Engineer: The target is a PqqD family protein from an Acidobacteriota bacterium, and the binder is an antibody Fv made of a VH and a VL.
Target sequence: MKRKRNFLAMTPLRARDWNVGEDGRVRVLVPRYGSHRFGRWLAARVDRGPIRVRLDQTGSLVWKACDGTRNVAQIAEQVAPDLQAGSDEIHDRMSTYFRELEVSRFIRWQ
Starting design, VH then VL: VH: EVQLVESGGGLVQPGGSLRLSCAASGFPSNLLYVHWVRQAPGKGLEWVASILLFRGSTYYADSVKGRFTISADTSKNTAYLQMNSLRAEDTAVYYCARRELFVPKYYWGQGTLVTVSS VL: DIQMTQSPSSLSASVGDRVTITCRASQSIGNRLAWYQQKPGKAPKLLIYSASRLQSGVPSRFSGSRSGTDFTLTISSLQPEDFATYYCQQNDLYLTTFGQGTKVEIK

Structure prediction before any mutation:
């Protein structure tokens, strides 16, 4: 209970560059050689772009809402009409999703 | 359309080695989390190994620790399972599987057969 | 390590029967459980995810439920095409385990 309330009040912010493909889905851009100065220098020399991690349709909607101005509860409410799922299911899926995004360094908490 | 294609299966003697590949197609990259799952003839599904690419974390079932190594090449959208010191009980169809990040669904390849026999 | 104990290991039923398969997790996994159907020579097919959510394209006669660490797959009216082996899966992002499977034979 305490952890659930704290999580819903946390505000996620995207920590990776991204774009949207023709299918409407987000691609998160992950550096191949690291984001430090040497890695960026190497990437420019070998002309290999970042790894593009495509999110599923629902994950893309949530990702777009992670602009640092909404907490998890607000994001869940904003995307709920598109999910056609109950609030408990949405919050459970959000918890799993954001944990993975944090571990992968795709987002930060403010 | 997401497709996973396993390859590299075949007949090998006990003590031998084999390398399986799992190639993803139909999108730029989706090899964020890759799992190998095997199924011995007439038996159930057994998780074998997982790799979490951007963390570099790998996980193994006790039955294969020290003998199998999971790896990936994100530039080729391909994951690998290096199998060493093979035993008869490693005979199975080996599937690769991948999970989407938000939607808790796994995509499965068609499997590749590994037979360990004298 | 989370272990999934599935029962029964096999059952025989007639077309039209209600079939129930259970799975117990050794510790809490919330709703992170999936049910699969597998036919001989084929990869597993997802039926249910998040314990109770029906996968798109799967007939509504399939349903899933949870009570604590006990999970149930129900087929309300067994059809000839439902002859298969069914597996539960602890469905986490980076660690997954399967039940032993339940073979459903149609009389």
């Amino acid at each position: 209970m305490k952890r659930k309330r704290n999580f819903l009040a946390m505000t996620p912010l995207r920590a990776r560059d991204w774009n949207v493909g023709e299918d409407g889905r987000v691609r998160v851009l992950v550096p191949r050689y690291g984001s430090h100065r040497f890695g960026r220098w190497l990437a420019a020399r070998v002309d290999r772009g970042p790894i593009r991690v495509r999110l599923d349709q629902t994950g893309s909607l949530v990702w777009k809402a992670c602009d640092g101005t909404r907490n998890v509860a607000q994001i869940a409410e904003q995307v709920a009409p598109d999910l056609q799922a109950g609030s408990d299911e949405i919050h459970d899926r959000m918890s799993t999703y954001f944990r993975e995004l944090e571990v992968s360094r795709f987002i930060r908490w403010q | 359309e997401v497709q996973l294609v396993e390859s590299g299966g075949g007949l090998v003697q006990p003590g031998g080695s084999l390398r399986l590949s799992c190639a993803a197609s139909g999108f730029p990259s989706n090899l964020l989390y890759v799992h190998w799952v095997r199924q011995a003839p007439g038996k159930g599904l057994e998780w074998v190994a997982s790799i979490l690419l951007f963390r570099g974390s790998t996980y193994y079932a006790d039955s294969v620790k020290g003998r199998f190594t999971i790896s990936a090449d994100t530039s080729k959208n391909t994951a690998y399972l290096q199998m060493n010191s093979l035993r008869a009980e490693d005979t199975a169809v080996y599937y690769c599987a991948r999970r989407e990040l938000f939607v808790p669904k796994y995509y499965w390849g068609q499997g590749t057969l590994v037979t360990v026999s004298s | 390590d989370i272990q999934m104990t599935q029962s029964p290991s096999s059952l025989s039923a007639s077309v039209g029967d209600r079939v129930t398969i259970t799975c117990r997790a050794s510790q809490s996994i919330g709703n992170r459980l999936a049910w699969y159907q597998q036919k001989p020579g084929k990869a597993p097919k997802l039926l249910i995810y998040s314990a109770s959510r029906l996968q798109s394209g799967v007939p509504s006669r399939f349903s899933g439920s949870r009570s604590g660490t006990d999970f149930t797959l129900t087929i309300s009216s067994l059809q000839p095409e439902d002859f298969a082996t069914y597996y539960c899966q602890q469905n986490d992002l980076y660690l997954t385990t399967f039940g032993q499977g339940t073979k459903v034979e149609i009389k």
Every structure and effect discussed here is computed, not measured, and real binding may differ. Residues are numbered sequentially along each chain. The first design carries VH R55I, in CDR-H2. What does it do?

Analyst: It is predicted to be neutral, so the starting design stays the reference. VH R55 lies against V103 of the target, while I55 makes only slight contact with target V103 and S104. VH Y33 also loses its hydrogen bond to target E100. Isoleucine keeps some greasy surface but gives up the positive charge, and the likely reading is that this arginine contributes little in the starting pose.

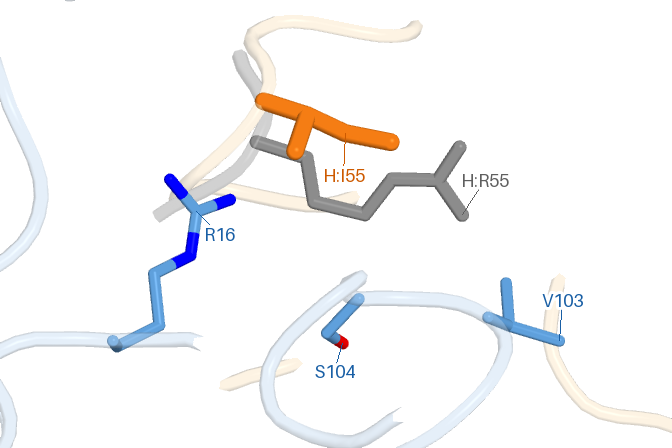
VH R55I, with the old binder laid onto the new pose: old side chain gray, new one orange, and target residues R16, V103 and S104 blue. The close-ups each come from a single predicted structure, whose polar contacts are dashed; a bond that most other predictions lack is treated as absent in the text.

Engineer: Next is VH V103Q, in CDR-H3, made on the same reference. How does it fare?

Analyst: Predicted affinity stays about level, and the reference is unchanged. VH V103 has light contact with D56, T58 and R93 of the target; Q103 keeps a light touch on D56 and R93 only. Over on the VL, L93 and Y94 now reach target V103. An uncharged polar side chain finds no firm partner here, which probably explains why little changes.

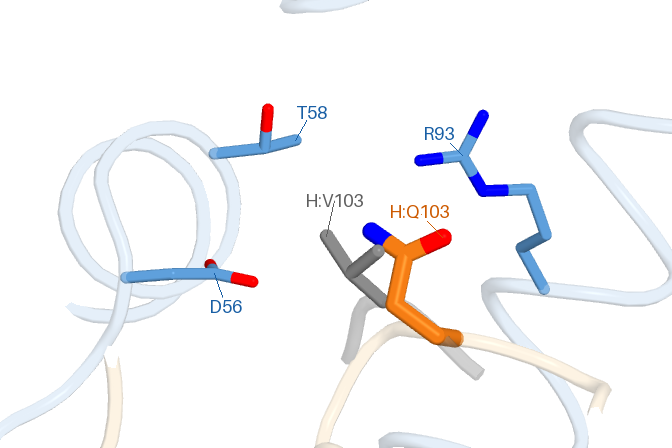
VH V103Q beside target residues D56, T58 and R93.

Engineer: Then a double: VH F54N in CDR-H2 plus VL L93I in CDR-L3. What is the prediction?

Analyst: The pair comes out as neither a better nor a poorer predicted binder, so it is not carried forward. VH F54 covers the hydrophobic V30, I51 and V53 of the target; N54 leaves them and rests against S104. VL L93 touches target T96 and E100, and I93 keeps only E100. The whole pose shifts, bringing VH L32 onto V53, VL R32 onto R99, and VL R53 into a salt bridge with D92. These new contacts may offset the lost greasy ones, but the two mutations can't be judged separately.

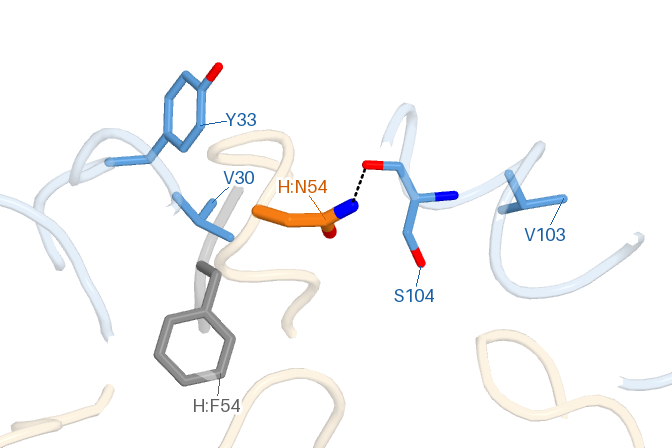
VH F54N, with the old binder laid onto the new pose, beside target residues V30, Y33, V103 and S104.

Engineer: The next design joins VH L32F, in CDR-H1, and VL N31Y, in CDR-L1. Where does it land?

Analyst: This one is a better predicted binder and becomes the reference, so both mutations are carried forward. VH L32 only grazes target V53, whereas F32 sits against V53, E100 and F106. VL N31 has a faint contact with target D92, whereas Y31 covers D88, E89 and D92. Both new side chains are larger and aromatic, and the added contact area plausibly helps. The design doesn't show which of the two matters more.

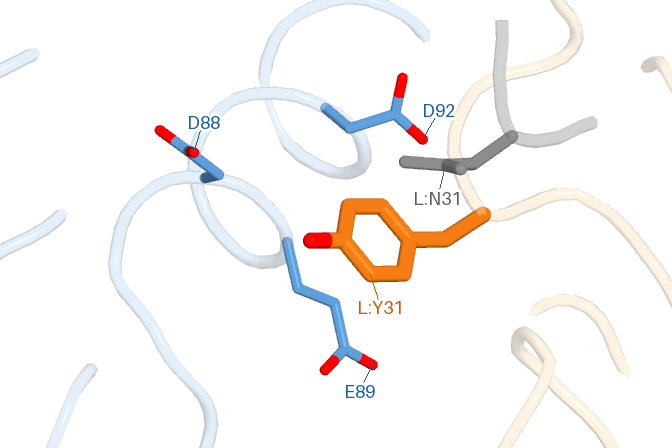
VL N31Y beside target residues D88, E89 and D92.

Engineer: On that new reference, VL R32I in CDR-L1 is combined with VL S50Q in CDR-L2. What happens?

Analyst: The combination is predicted to destabilize the complex, and the reference stays. VL R32 forms a salt bridge with target D92; I32 can't, and merely brushes T96. VL S50 lightly touches target E89 and R93, and Q50 settles against R93. VH R55 picks up S104 as well. Losing a positive charge beside an acidic patch is a reasonable suspect, though S50Q could share the blame.

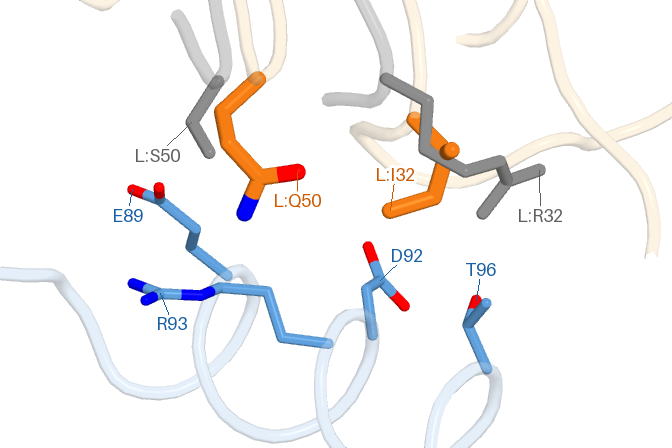
VL S50Q and VL R32I beside target residues E89, D92, R93 and T96.

Engineer: Now VH F32M, which replaces the phenylalanine that came in with VL N31Y. Is there an effect?

Analyst: None of note: the mutation is predicted to be neutral, and F32 stays in the reference. That is despite a clear change in contacts. F32 lies against V53, E100 and F106 of the target, while M32 has no steady target contact. So the phenylalanine's contacts seem to add little to predicted binding, which hints that the earlier gain owes more to VL Y31.

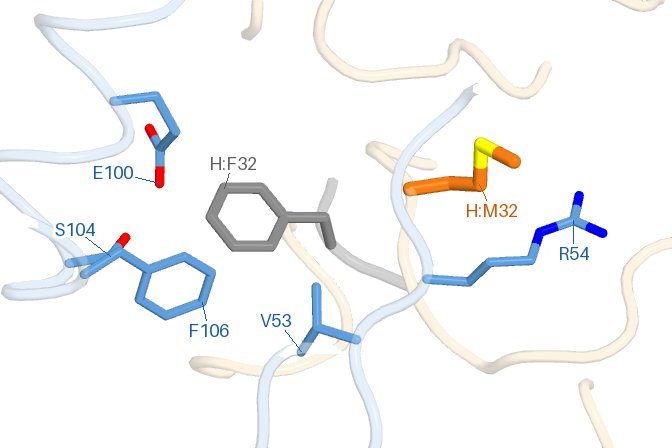
VH F32M beside target residues V53, R54, E100, S104 and F106.

Engineer: VH V103 comes up again, with V103R. What does a positive charge do there?

Analyst: It leaves predicted affinity about where it was, and the reference keeps V103. The backbone of V103 hydrogen-bonds to target D56; R103 loses that bond and sits near the like-charged target R93. VH F102 also loses its own backbone bond to D56 and its contact with G59, and VH F32 comes off V53. In return, the backbone of VH F27 bonds to R54, while VH S29 bonds to the backbone of R54 and touches L55. The gains and losses may roughly cancel.

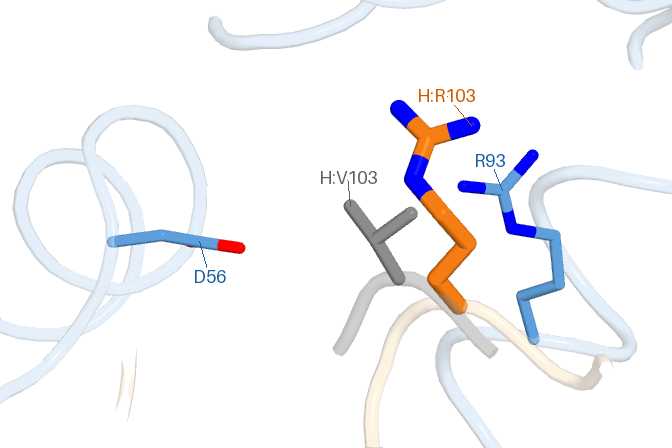
VH V103R beside target residues D56 and R93.

Engineer: What about VH L52Y, in CDR-H2?

Analyst: Binding is predicted to hold steady, with no real gain or loss, so L52 remains. VH L52 makes faint contact with E100 and S104 of the target. Y52 forms a hydrogen bond to S104, and VH F102 gains contact with V62. Tyrosine's polar group suits a serine partner, but one such bond at this spot apparently isn't enough to shift the prediction.

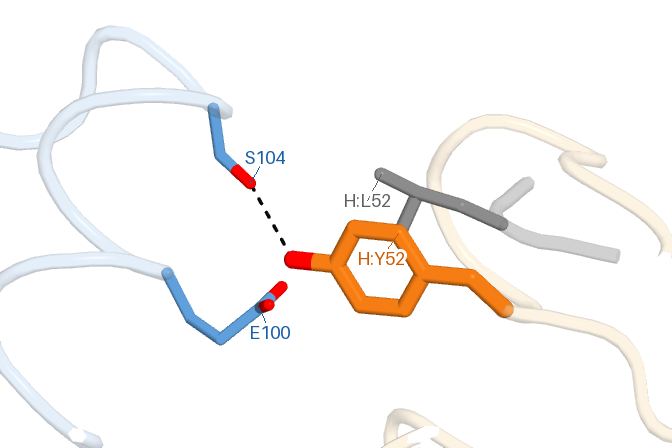
VH L52Y beside target residues E100 and S104.

Engineer: The next design pairs VH F54S, in CDR-H2, with VL N91D, in CDR-L3. What is its outcome?

Analyst: Together they are predicted to stabilize the complex, and both enter the new reference. VH F54 rests on target V53; S54 instead hydrogen-bonds to S104 and touches F106. VL residue 91 has no steady target contact as either N or D. Elsewhere, VH R55 moves against S104, VH T74 bonds to R32, and the backbone of VH L101 bonds to D56. A small polar side chain probably fits beside S104 better than a bulky phenylalanine, but N91D is not tested alone, so its share is unknown.

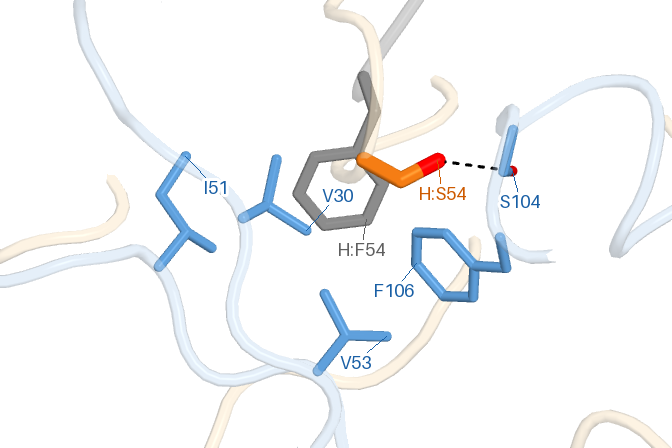
VH F54S beside target residues V30, I51, V53, S104 and F106.

Engineer: From there, VH P28E in CDR-H1 is combined with VL Y31N, which restores the starting residue at VL position 31. How does it do?

Analyst: The pair is predicted to diminish binding by a large margin, and the reference stands. VH P28 lightly touches target R27 and R54, and E28 gains a salt bridge with R27. VL Y31 covers D88, E89 and D92 and bonds to D92 through its backbone; N31 keeps only slight contact with E89 and D92. VL R53 also loses its hydrogen bond to the backbone of Q84 and its contact with A85. Losing the large aromatic side chain likely costs more than the new salt bridge returns, but the two mutations come as a pair.

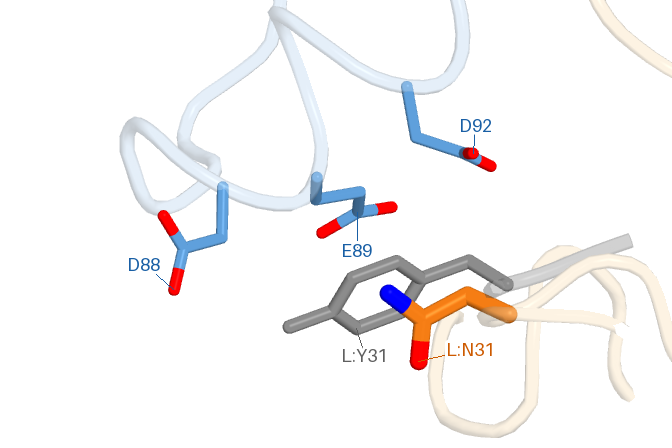
VL Y31N beside target residues D88, E89 and D92.

Engineer: VL L93Q, in CDR-L3, is tried alone. What changes?

Analyst: Very little; it is predicted to be neutral, and L93 stays. VL L93 touches R99 and E100 of the target, while Q93 keeps E100 and lets go of R99. VL S50 gains a hydrogen bond to R93. Glutamine is close to leucine in size and can sit by charged residues, which may be why the swap is tolerated.

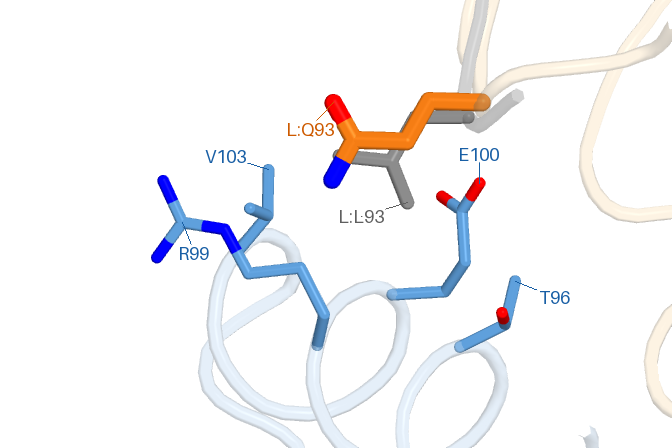
VL L93Q beside target residues T96, R99, E100 and V103.

Engineer: And VH N30W, a much larger side chain in CDR-H1?

Analyst: Its predicted affinity matches the reference, which is kept. Residue 30 of the VH meets target R52 and R54 through backbone-to-backbone hydrogen bonds, and these are the same with N or W. VL S50 gains a bond to R93, and VH R55 loses contact with R105. Since the backbone does the work here, the side chain's identity probably matters little.

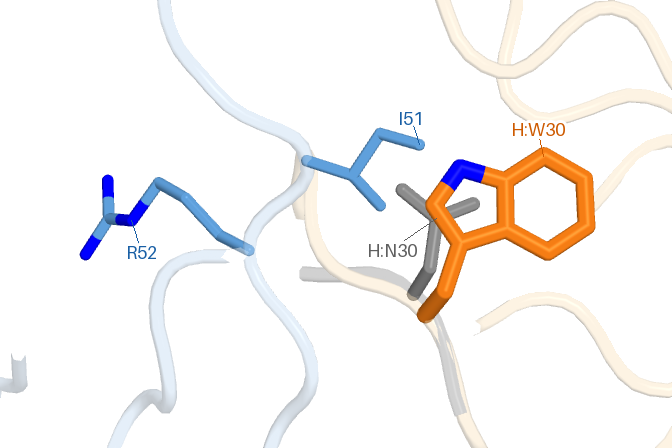
VH N30W beside target residues I51 and R52.

Engineer: VH P28D puts an acid at VH position 28 with nothing else changed. What is predicted?

Analyst: No meaningful change, so P28 is retained. P28 makes slight contact with R27 and R54 of the target, and D28 forms salt bridges with R27 and R52. VL L93 loses R99. The charges match, yet the modelled salt bridges bring no predicted gain; perhaps they form at an exposed edge where they are worth little.

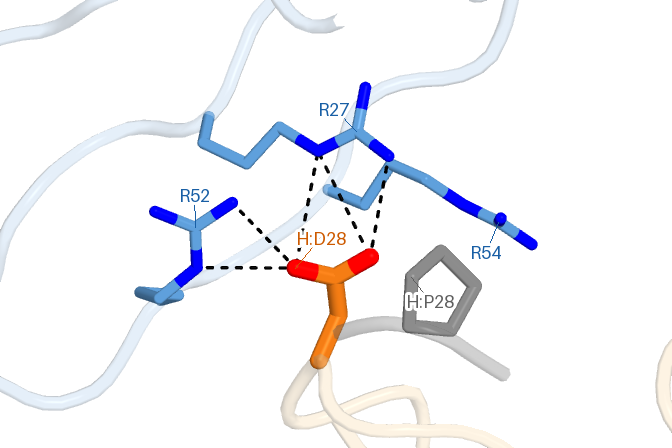
VH P28D beside target residues R27, R52 and R54.

Engineer: Next, VH Y33R in CDR-H1 and VH Y107R in CDR-H3 together. What is the effect?

Analyst: Predicted affinity falls steeply, and the design is set aside. VH Y33 lies against target E100, and R33 makes a salt bridge with that same residue. VH residue 107 has no steady target contact before or after. VH F102 loses V62. The contacts don't explain so large a drop, since the new charge pairing looks favorable on paper, and the two mutations are not separated.

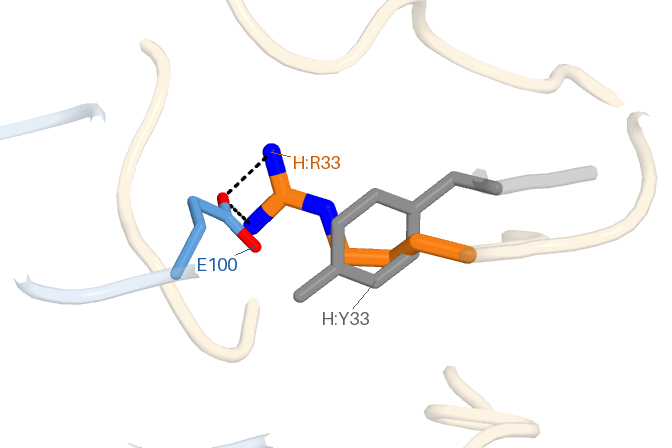
VH Y33R beside target residue E100.

Engineer: VL Y31R in CDR-L1 comes with VL R53P in CDR-L2. How does that design rank?

Analyst: It is a poorer predicted binder, and the reference holds. VL Y31 covers D88, E89 and D92; R31 keeps E89, D92 and the backbone bond to D92, but not D88. VL R53 has a salt bridge with E89, a hydrogen bond to the backbone of Q84 and contact with A85, and P53 keeps only contact with E89. VH T74 loses its bond to R32. Proline can't replace arginine's charge, a likely part of the loss, though Y31R may contribute too.

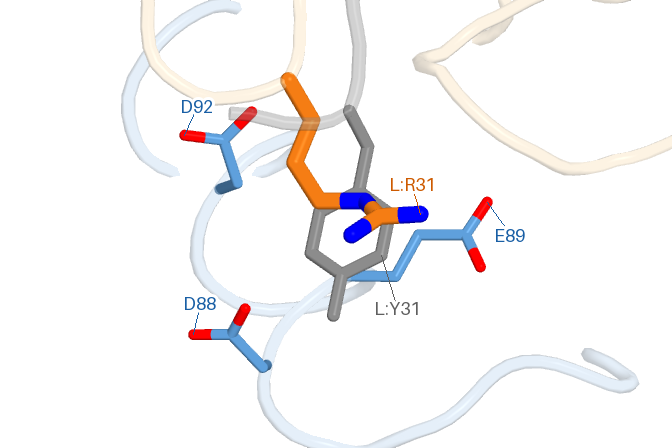
VL Y31R beside target residues D88, E89 and D92.

Engineer: VH V103D is another single mutation at that CDR-H3 position. What does the prediction say?

Analyst: It is predicted to boost binding, and D103 joins the reference. Both V103 and D103 bond to target D56 through the backbone, so that contact is not the difference. VH P104 now touches R93, and VH R55 swaps its contact with S104 for a salt bridge with E100, while VH F32 loses E100. An acid near the positive R93 may help, but no direct pairing between them is modelled, so the cause stays open.

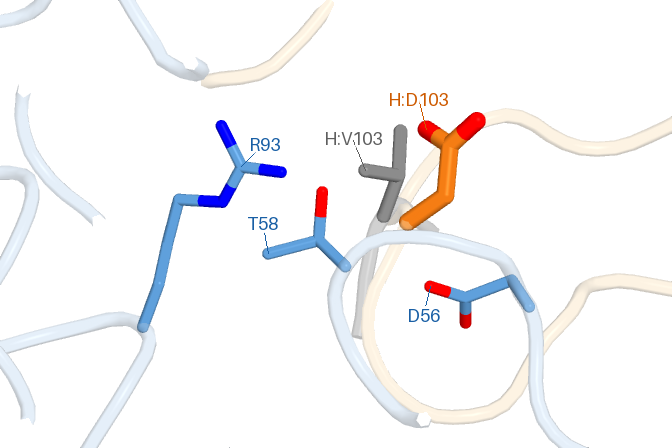
VH V103D beside target residues D56, T58 and R93.

Engineer: Which design stands at the end?

Analyst: The one with VH L32F, F54S and V103D plus VL N31Y and N91D. It is a far better predicted binder than the starting design.
Final design, VH then VL: VH: EVQLVESGGGLVQPGGSLRLSCAASGFPSNLFYVHWVRQAPGKGLEWVASILLSRGSTYYADSVKGRFTISADTSKNTAYLQMNSLRAEDTAVYYCARRELFDPKYYWGQGTLVTVSS VL: DIQMTQSPSSLSASVGDRVTITCRASQSIGYRLAWYQQKPGKAPKLLIYSASRLQSGVPSRFSGSRSGTDFTLTISSLQPEDFATYYCQQDDLYLTTFGQGTKVEIK

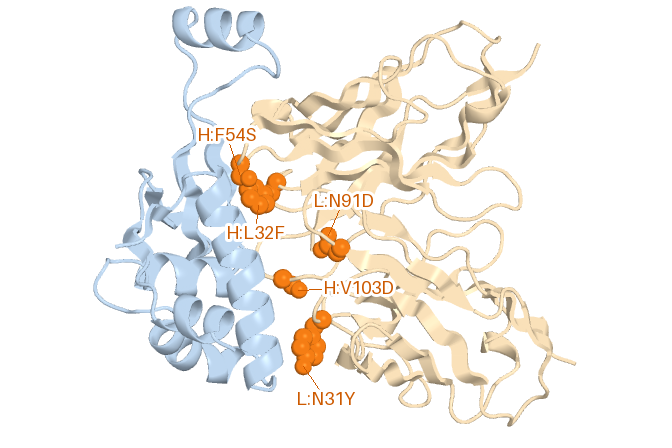
The whole final complex, with the target pale blue, the binder pale orange, and the side chains that differ from the start shown as orange spheres.

Engineer: So what does this target want from a binder?

Analyst: The predictions favor a greasy, aromatic anchor in CDR-H3. VH F102 sits among T58, G59, L83, R93, M94 and Y97 of the target, with VH L101 beside it on Y97. Neither is varied here, so their importance is inferred from contacts alone. Next to them, VH position 103 accepts V, Q or R about equally and does best with D.

On the VL side, target D88, E89 and D92 form an acidic patch. A tyrosine at VL 31 is favored: the design that introduces it gains, and both that remove it lose, though always alongside another mutation. Arginines at VL 32 and 53 suit the same patch by charge, and the designs that replace them fare worse, again in pairs.

Around target E100 and S104, the predictions favor keeping VH Y33 and placing a small polar serine at VH 54, with the same doubt about partner mutations. VH R55 pairs with E100 in the final design, although replacing it in the starting design costs nothing.

VH 28, 30, 32 and 52 and VL 93 tolerate the single swaps tried, so they offer less leverage. The main thing to avoid is trading away VL Y31 or VH Y33 for a new salt bridge: an added charge pair, as at VH 28, is no assurance of a predicted gain.